# Reshaping a minibinder against bone morphogenetic protein 1

The starting design is a 66-residue minibinder that lays a short strand and two helices against its target, bone morphogenetic protein 1 from Oopsacas minuta (possibly one domain of it). Every structure and binding outcome here is a computational prediction, and none comes from an assay.

Target sequence: MMIVGISVTTAATLTVEREVSRSHEQESVQKRETQGSGSNSSTNGLQGPIVYGYLIIYIKYAVGLSDTDGPGNLPDPYVVLNAYDRWGNLYIGQTSYVQGTVNPAWYEVFNFGTNYWSEVRIQVFDEDFFYWDDVMTPVGYLSLTPGYHYNYIFLTNGYGYVVFNYYLI

Starting binder: GIVRWKLNEEQAEAAFIIFILIALYPRMNEGERREAVRIIKRNLKKLPQPQRTYFRRELRKLGVTV

Predicted starting complex, target first:
């Protein structure tokens, strides 16, 4: 079978511009991805496929995070991105924290560069200036696929979600 | 190292687009490159000076002057 088509580069360029244009118009909440797939996929498939490519992640905001410190103590949330290559090396991205909110907005872009990527783990923490930082969410496992992934939703503990985009080429 | 920037929403989106187009640029044909440069120029105008300076340097490595 022969596949005849437009250059992948042209399609990717048009797709990126089109997807970005759509983000200005739409507010969409997608809550279904992590609850079933993350846990089950991780336990059954010990390995996500290794994807060689240039990885960029854009962490936007979260909605409805749980207040783990009890009444009257709003969290100071930040995101940790743990990106793994095929050899198990860890590359860490971390947002600033946002003071006193369960609906933080970060708008932080992370260019991880080119590598043989295996997965990205996403987790939200509550900043504590004096002692330890509390984990706010379970680990979200992102199995990487090539292309542009816009408004990808990562559900945390069933109460909230993190909105982010990534691109892998 | 990882490049990390904290921007406002419009600026972060612009930076994200430019990063992608720079990564794709070596794989583009001449027509695609011209269109990519137009999009890059449009999005560069949304960025503060340090980010514009960074991207201009990266683009010069590709033979592009903006």
């Amino acid at each position: 079978m022969m596949i005849v088509g437009i250059s992948v580069t042209t399609a990717a360029t048009l797709t990126v511009e089109r997807e970005v244009s759509r983000s200005h118009e739409q507010e969409s909440v997608q809550k279904r991805e992590t609850q079933g797939s993350g846990s089950n996929s991780s336990t059954n498939g010990l390995q996500g496929p290794i994807v060689y490519g240039y990885l960029i992640i854009y962490i936007k905001y979260a909605v409805g995070l749980s207040d783990t410190d009890g009444p009257g103590n709003l969290p100071d949330p930040y995101v940790v991105l743990n990106a793994y290559d095929r050899w198990g090396n860890l590359y860490i991205g971390q947002t600033s924290y946002v003071q006193g909110t369960v609906n933080p907005a970060w708008y932080e872009v992370f260019n991880f560069g080119t590598n043989y990527w295996s997965e990205v783990r996403i987790q939200v923490f509550d900043e504590d200036f004096f002692y330890w930082d509390d984990v706010m969410t379970p680990v979200g496992y992102l199995s990487l696929t090539p292309g542009y992934h816009y408004n990808y939703i990562f559900l945390t503990n069933g109460y909230g979600y993190v909105v982010f985009n990534y691109y892998l080429i | 190292g990882i490049v990390r920037w904290k921007l406002n929403e419009e600026q972060a989106e612009a930076a994200f687009i430019i990063f992608i187009l720079i990564a794709l640029y070596p794989r583009m044909n001449e027509g695609e490159r011209r269109e990519a440069v137009r999009i890059i120029k449009r999005n560069l105008k949304k960025l503060p000076q340090p980010q514009r300076t960074y991207f201009r340097r990266e683009l010069r490595k590709l033979g592009v002057t903006v």

The binder's Val3, Trp5 and Leu7 pair through backbone hydrogen bonds with target Asn111, Val109 and Tyr107. Its first helix sets Phe16, Phe19 and Ile20 on a hydrophobic surface around target Ile56 and Tyr167, while Arg42 in its second helix forms a salt bridge with target Glu17.

Each round makes replacements in the template, the best binder so far. They are carried forward only if the prediction improves.

## Round 1: Phe19Asp + Leu21Phe

What happens when the first helix trades a ring for an acid and gains a ring nearby?

Prediction: The modelled interface deteriorates. Binder Phe19 originally rests on target Ile56, Val109 and Asn111, and Leu21 on target Thr13. The variant cannot be placed reliably, but a charge probably suits the largely nonpolar Phe19 site poorly.

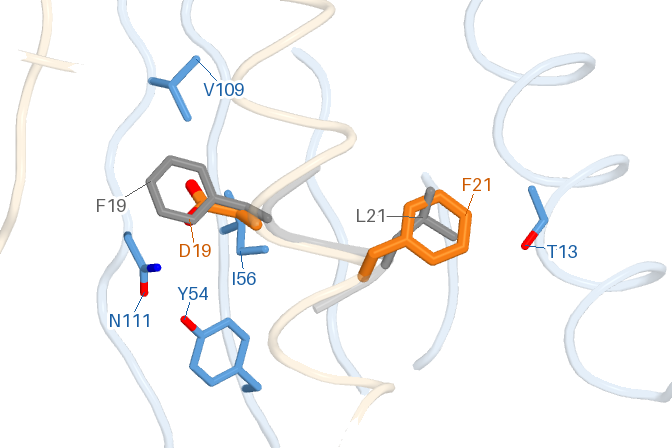
Phe19Asp + Leu21Phe, with old side chains gray, new ones orange and target residues, including Thr13, Ile56 and Val109, blue. Only one of the repeated predictions is pictured each time, with dashes for its possible hydrogen bonds; some don't hold up in repeat predictions, and the text doesn't count them.

## Round 2: Trp5Glu + Asn8Pro

How does the binder fare with glutamate in its strand and proline in the following loop?

Prediction: It is predicted to bind worse. In the template, Trp5 pairs with target Val109 and Asn8 grazes target Tyr107. No dependable pose emerges; either replacement might unsettle the backbone pairing.

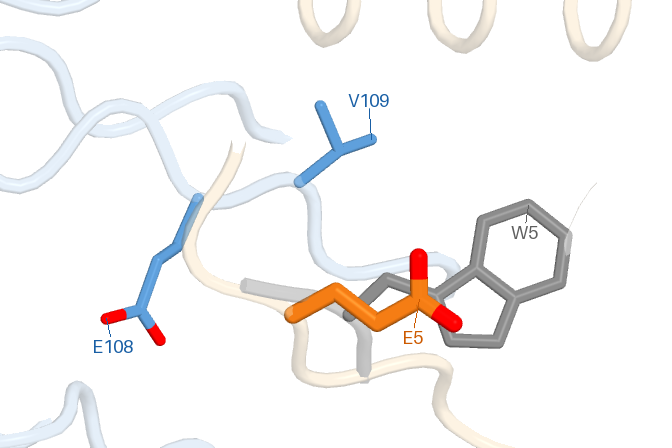
Trp5Glu beside target Glu108 and Val109.

## Round 3: Arg27Phe + Met28Arg

What if phenylalanine ends the first helix and arginine follows it?

Prediction: Predicted affinity is lower. Binder position 27 loses its packing against target Ile169, while position 28 exchanges packing on target Thr9 and Thr13 for a hydrogen bond to Thr13. That bond may not repay the lost contact.

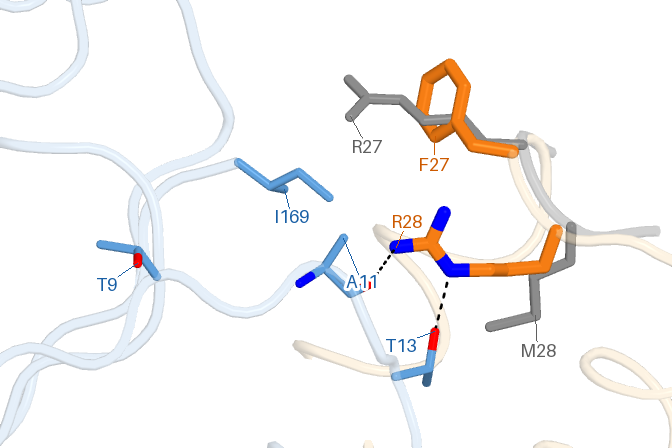
Arg27Phe + Met28Arg near target Thr9, Thr13 and Ile169.

## Round 4: Glu9Phe + Glu13Tyr

Can aromatic rings stand in for these first-helix acids?

Prediction: The variant is predicted to bind far worse. The template's Glu9 lies against target Tyr107, and its Glu13 touches target Val20 and hydrogen-bonds to His24. The rings may fit this partly polar patch badly, though their placement is uncertain.

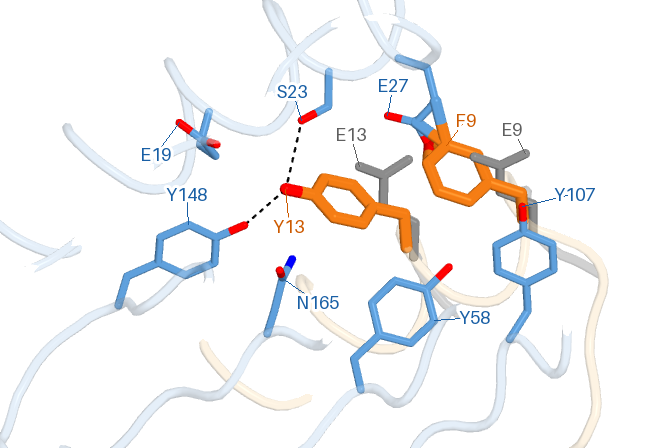
Glu9Phe + Glu13Tyr with target Glu27, Tyr58 and Tyr107.

## Round 5: Phe19Tyr

Does adding a single hydroxyl matter?

Prediction: Predicted affinity drops. No trustworthy pose shows what becomes of the packing against target Ile56, Val109 and Asn111. Together with the earlier aspartate, this suggests that the site disfavors polar groups, which are costly to strip of water.

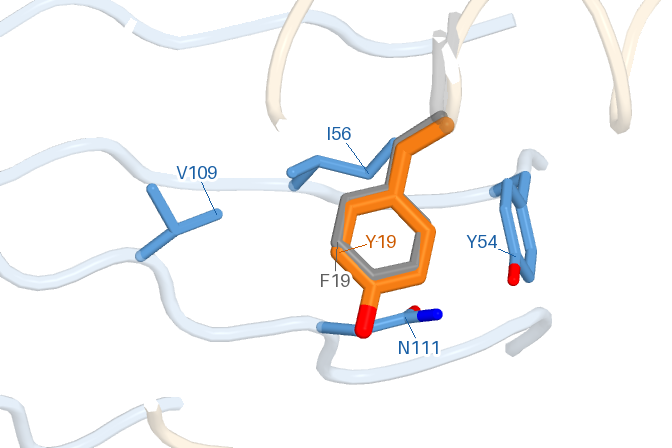
Phe19Tyr among target Tyr54, Ile56, Val109 and Asn111.

## Round 6: Trp5Met + Met28Phe

What comes of methionine in the strand and phenylalanine between the helices?

Prediction: The modelled interface improves greatly, and this becomes the template. Binder Met5 keeps the backbone bond to target Val109. Phe28 only brushes target Ala12, whereas Met28 rested on target Thr9 and Thr13, and binder Lys6 gains contact with target Ser96. These shifts do not explain so large a gain, and neither replacement can be credited alone.

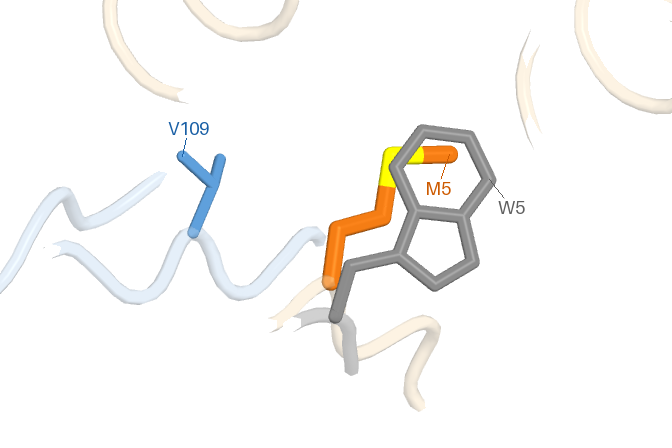
Trp5Met opposite target Val109.

## Round 7: Glu32Tyr + Glu35Asp

How does the second helix respond to a ring and a shorter acid?

Prediction: Predicted affinity is about the same, so the template stays. Binder position 32 shifts from target Thr9 to Thr10, and position 35 gives up a faint contact with target Thr13. Both seem peripheral here.

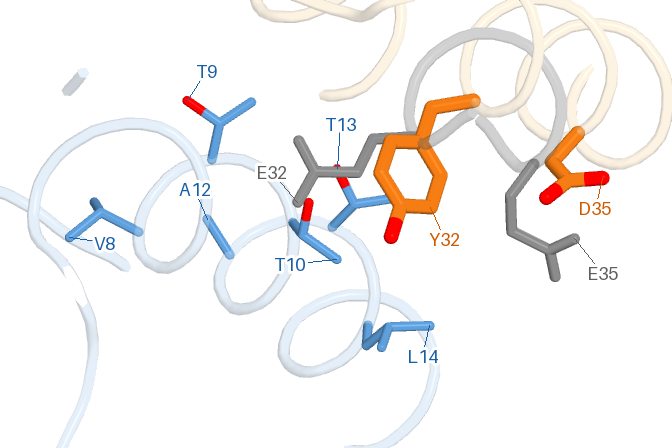
Glu32Tyr + Glu35Asp near target Thr9, Thr10 and Thr13.

## Round 8: Met5Asn + Glu32Arg

What follows from a polar strand residue and a reversed charge in the second helix?

Prediction: Predicted affinity is much lower. The template's Met5 pairs with target Val109 and its Glu32 meets target Thr9, but the variant has no reliable placement. Asparagine's low preference for strands could contribute, as could the new charge.

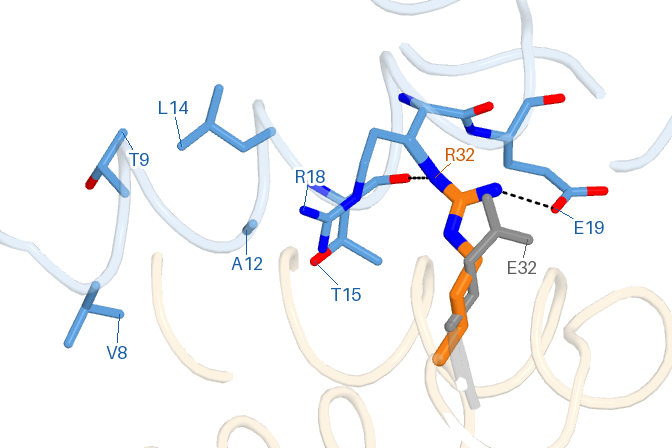
Glu32Arg with target Thr9, Leu14 and Arg18.

## Round 9: Ile2Val + Asn8Ile

What if the loops flanking the strand take valine and isoleucine?

Prediction: The design is predicted to bind worse. Binder Val2 still reaches target Tyr91, Phe110 and Phe112 but loses Ile92, suggesting that it underfills the patch. Ile8, like the asparagine before it, only skims target Tyr107.

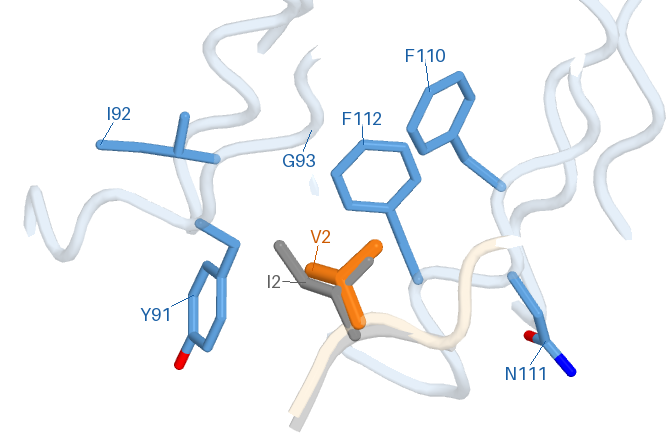
Ile2Val against target Tyr91, Ile92, Phe110 and Phe112.

## Round 10: Glu13Asp

Does shortening this first-helix acid by one carbon make a difference?

Prediction: Predicted affinity is higher, and Asp13 joins the template. It retains contact with target Val20 and adds packing and a hydrogen bond with target Tyr58. Since the charge is unchanged, the benefit probably comes from geometry.

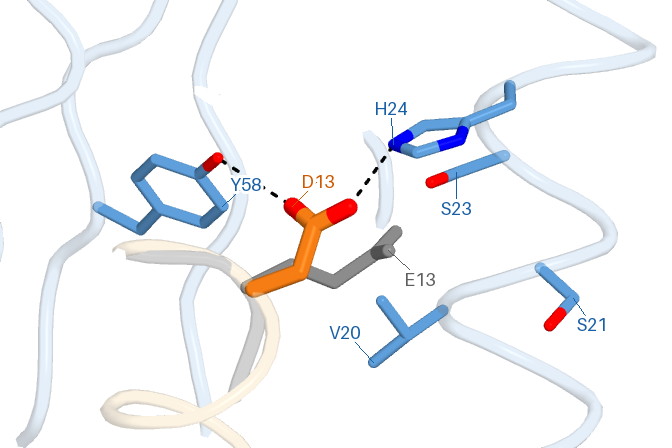
Glu13Asp beside target Val20, His24 and Tyr58.

## Round 11: Gly1Asp + Leu24Ala

What do an acidic first residue and a smaller side chain late in the first helix bring?

Prediction: The variant is predicted to bind better, and both replacements are kept. Binder position 1 still grazes target Asn111, while position 24 moves from target Ile169 to Thr13. Binder Leu21 and Phe28 gain packing on target Val16 and Thr10 respectively, and Arg27 bonds to the target's Ile169 backbone, although Glu32 leaves target Thr9. Alanine may let the helix settle differently, but its effect is not isolated.

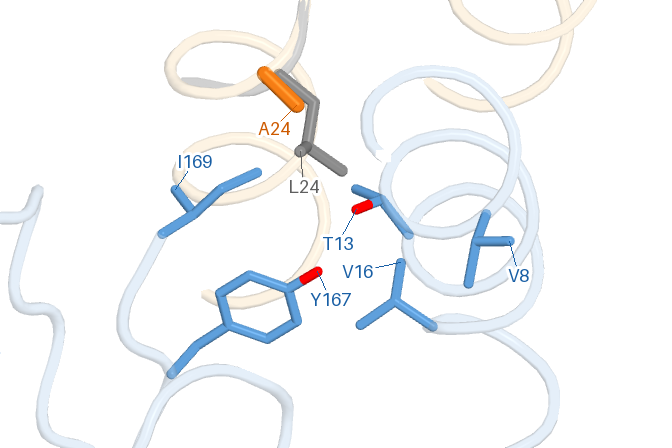
Leu24Ala near target Thr13, Val16 and Ile169.

## Round 12: Leu7Val + Asp13Tyr

How do valine just after the strand and tyrosine in the first helix fare?

Prediction: The modelled interface deteriorates sharply. Binder Val7 loses the backbone bond to target Tyr107. Tyr13 touches target Val20 and His24 but lacks aspartate's hydrogen bonds to His24 and Tyr58, and binder Glu9, Ile17 and Leu21 also shed contacts. Both strand pairing and helix seating appear disturbed.

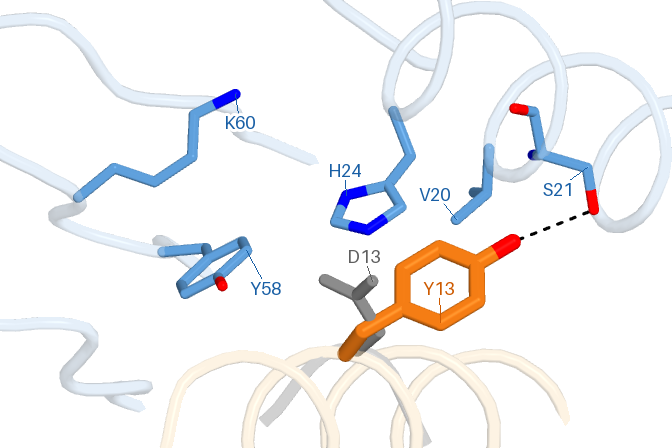
Asp13Tyr with target Val20, His24 and Tyr58.

## Round 13: Phe28Lys

Does lysine suit the loop between the helices?

Prediction: Predicted affinity falls. The template's Phe28 now nestles against target Thr10, Thr13 and Leu14, whereas lysine finds no lasting partner. Binder Glu9 also loses its bonds to target His24 and Tyr58, though Ile20 gains target Tyr148. As with the earlier arginine, a charged chain seems a poor substitute for nonpolar packing.

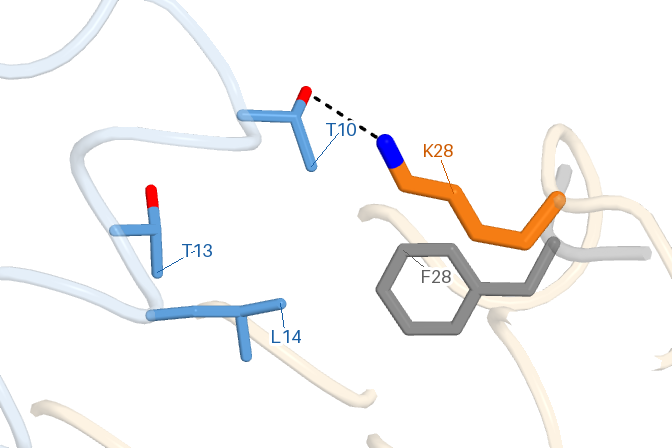
Phe28Lys beside target Thr10, Thr13 and Leu14.

## Round 14: Lys6Leu

What happens when the strand's lysine turns hydrophobic?

Prediction: The binder is predicted to bind much worse. Lys6 forms a salt bridge with target Glu108 and hydrogen bonds with target Ser96 and the Trp106 backbone. Leucine's side chain can make none of these, which probably explains why no convincing pose emerges.

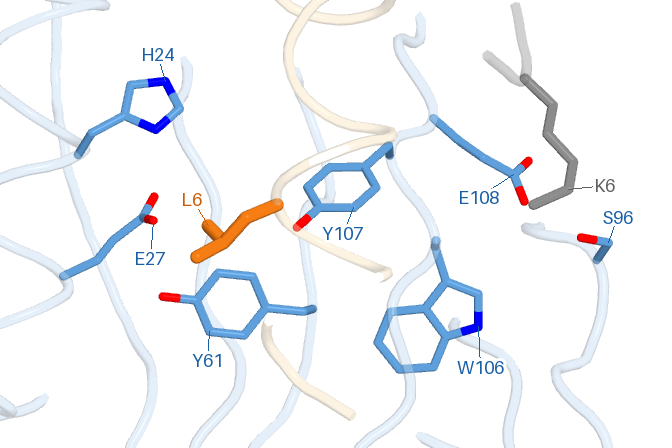
Lys6Leu laid onto the template's pose, near target Ser96, Trp106 and Glu108.

## Round 15: Ile2Met + Ile20Tyr

Can methionine and tyrosine take over from these interface isoleucines?

Prediction: Predicted affinity is far lower. Binder Met2 holds target Phe110 and Phe112 but loses Tyr91 and Ile92. Tyr20 trades target Ile56 for Ile169 and a backbone hydrogen bond with Tyr167, while Ala24 leaves target Thr13. Isoleucine's shape may fit better at either site or both.

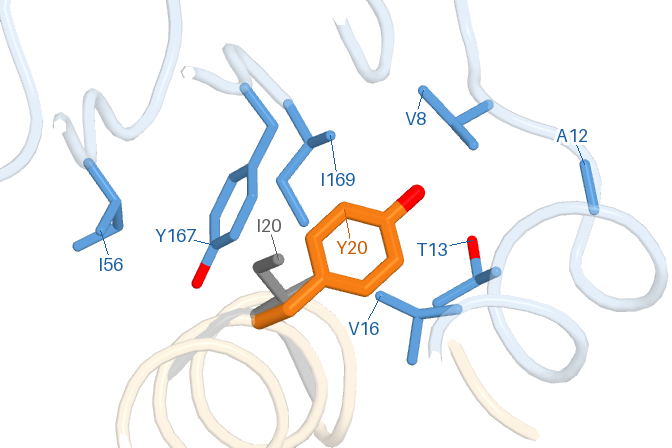
Ile20Tyr among target Val16, Ile56, Tyr167 and Ile169.

## Round 16: Met5Gln + Arg42Asn

What is the effect of neutral amides in the strand and second helix?

Prediction: The modelled interface deteriorates severely. The template's Met5 pairs with target Val109, and its Arg42 forms a salt bridge with target Glu17 that asparagine cannot reproduce. With the pose uncertain, either replacement could be responsible.

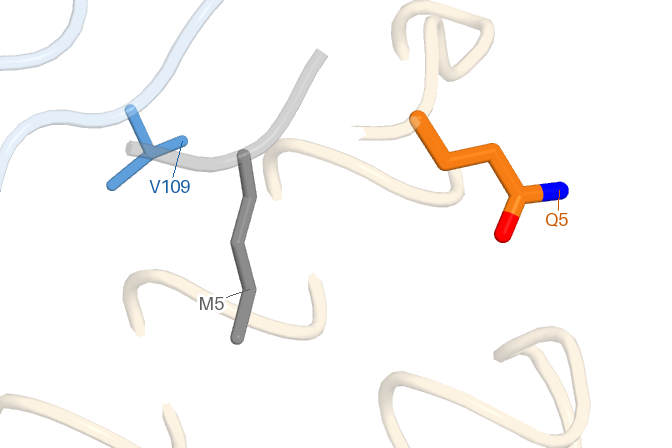
Met5Gln overlaid on the template's pose, opposite target Val109.

## Round 17: Arg4Glu + Arg27Val

What if these arginines give way to an acid and a small hydrophobe?

Prediction: Predicted affinity falls steeply. Binder Arg4 forms a salt bridge with target Glu108, bonds to the Gln94 backbone and lies on Phe110; binder Arg27 bonds to the target's Ile169 backbone. The variant's placement is unresolved, but repulsion from target Glu108 is a plausible contributor.

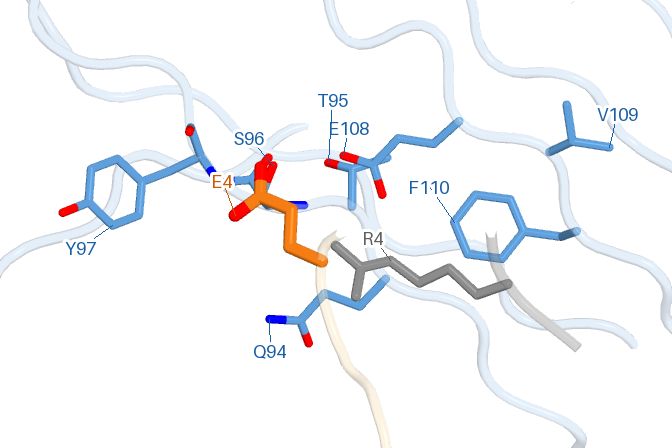
Arg4Glu laid onto the template's pose, with target Gln94, Glu108 and Phe110.

## Round 18: Ile39Leu

Does moving a side-chain branch in the second helix matter?

Prediction: The modelled interface holds about level, and the template stays. Binder position 39 switches from target Glu17 to Leu14, and Phe16 loses target Val20, apparently an even trade.

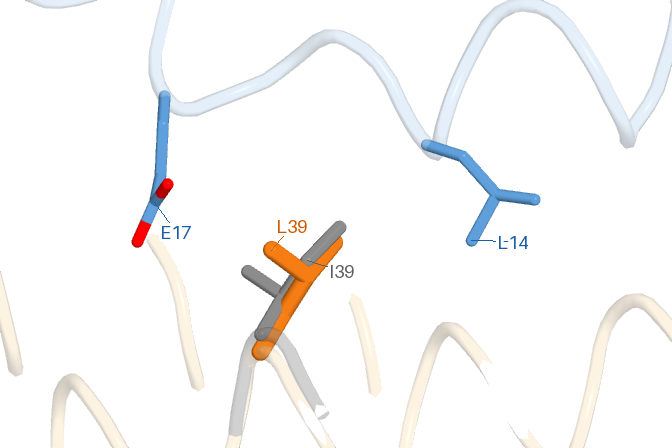
Ile39Leu near target Leu14 and Glu17.

## Round 19: Arg42Lys

How does lysine compare with arginine in the second helix?

Prediction: Predicted affinity is essentially unchanged, so Arg42 remains. Lysine preserves the salt bridge with target Glu17 and also packs against it, while binder Phe16 loses target Val20. Either positive side chain seems adequate.

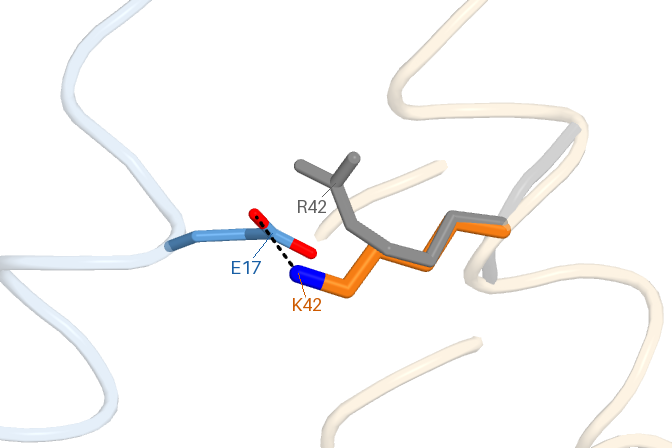
Arg42Lys facing target Glu17.

## What this target wants from a binder

The best design comes from round 11 and carries Gly1Asp + Trp5Met + Glu13Asp + Leu24Ala + Met28Phe. It is predicted to bind far better than the start, with a confidently modelled interface.

Final binder: DIVRMKLNEEQADAAFIIFILIAAYPRFNEGERREAVRIIKRNLKKLPQPQRTYFRRELRKLGVTV

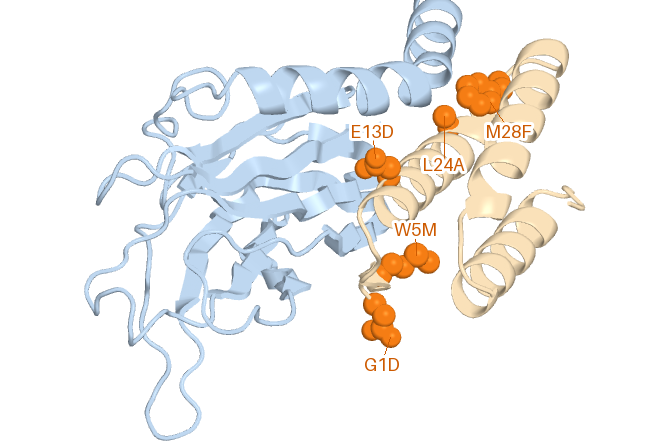
The final complex, with the target pale blue, the binder pale orange and side chains that differ from the start as orange spheres.

The predictions favor a binder strand paired along target Tyr107 to Asn111, with positive Arg4 and Lys6 beside target Glu108. They favor nonpolar packing from binder Ile2, Phe16, Phe19, Ile20 and Phe28, although Phe16 is never varied. A short acid at binder position 13 suits target His24 and Tyr58, and arginine or lysine at 42 suits target Glu17. Binder Asp1, Met5 and Ala24 are supported only as parts of paired replacements.

The clearest things to avoid in the binder are leucine at 6, a hydroxyl on the ring at 19 and lysine at 28. More tentatively, since each comes with another replacement, the predictions disfavor an acid at 4, polar residues at 5, valine or methionine at 2, valine at 7, and tyrosine at 13 or 20.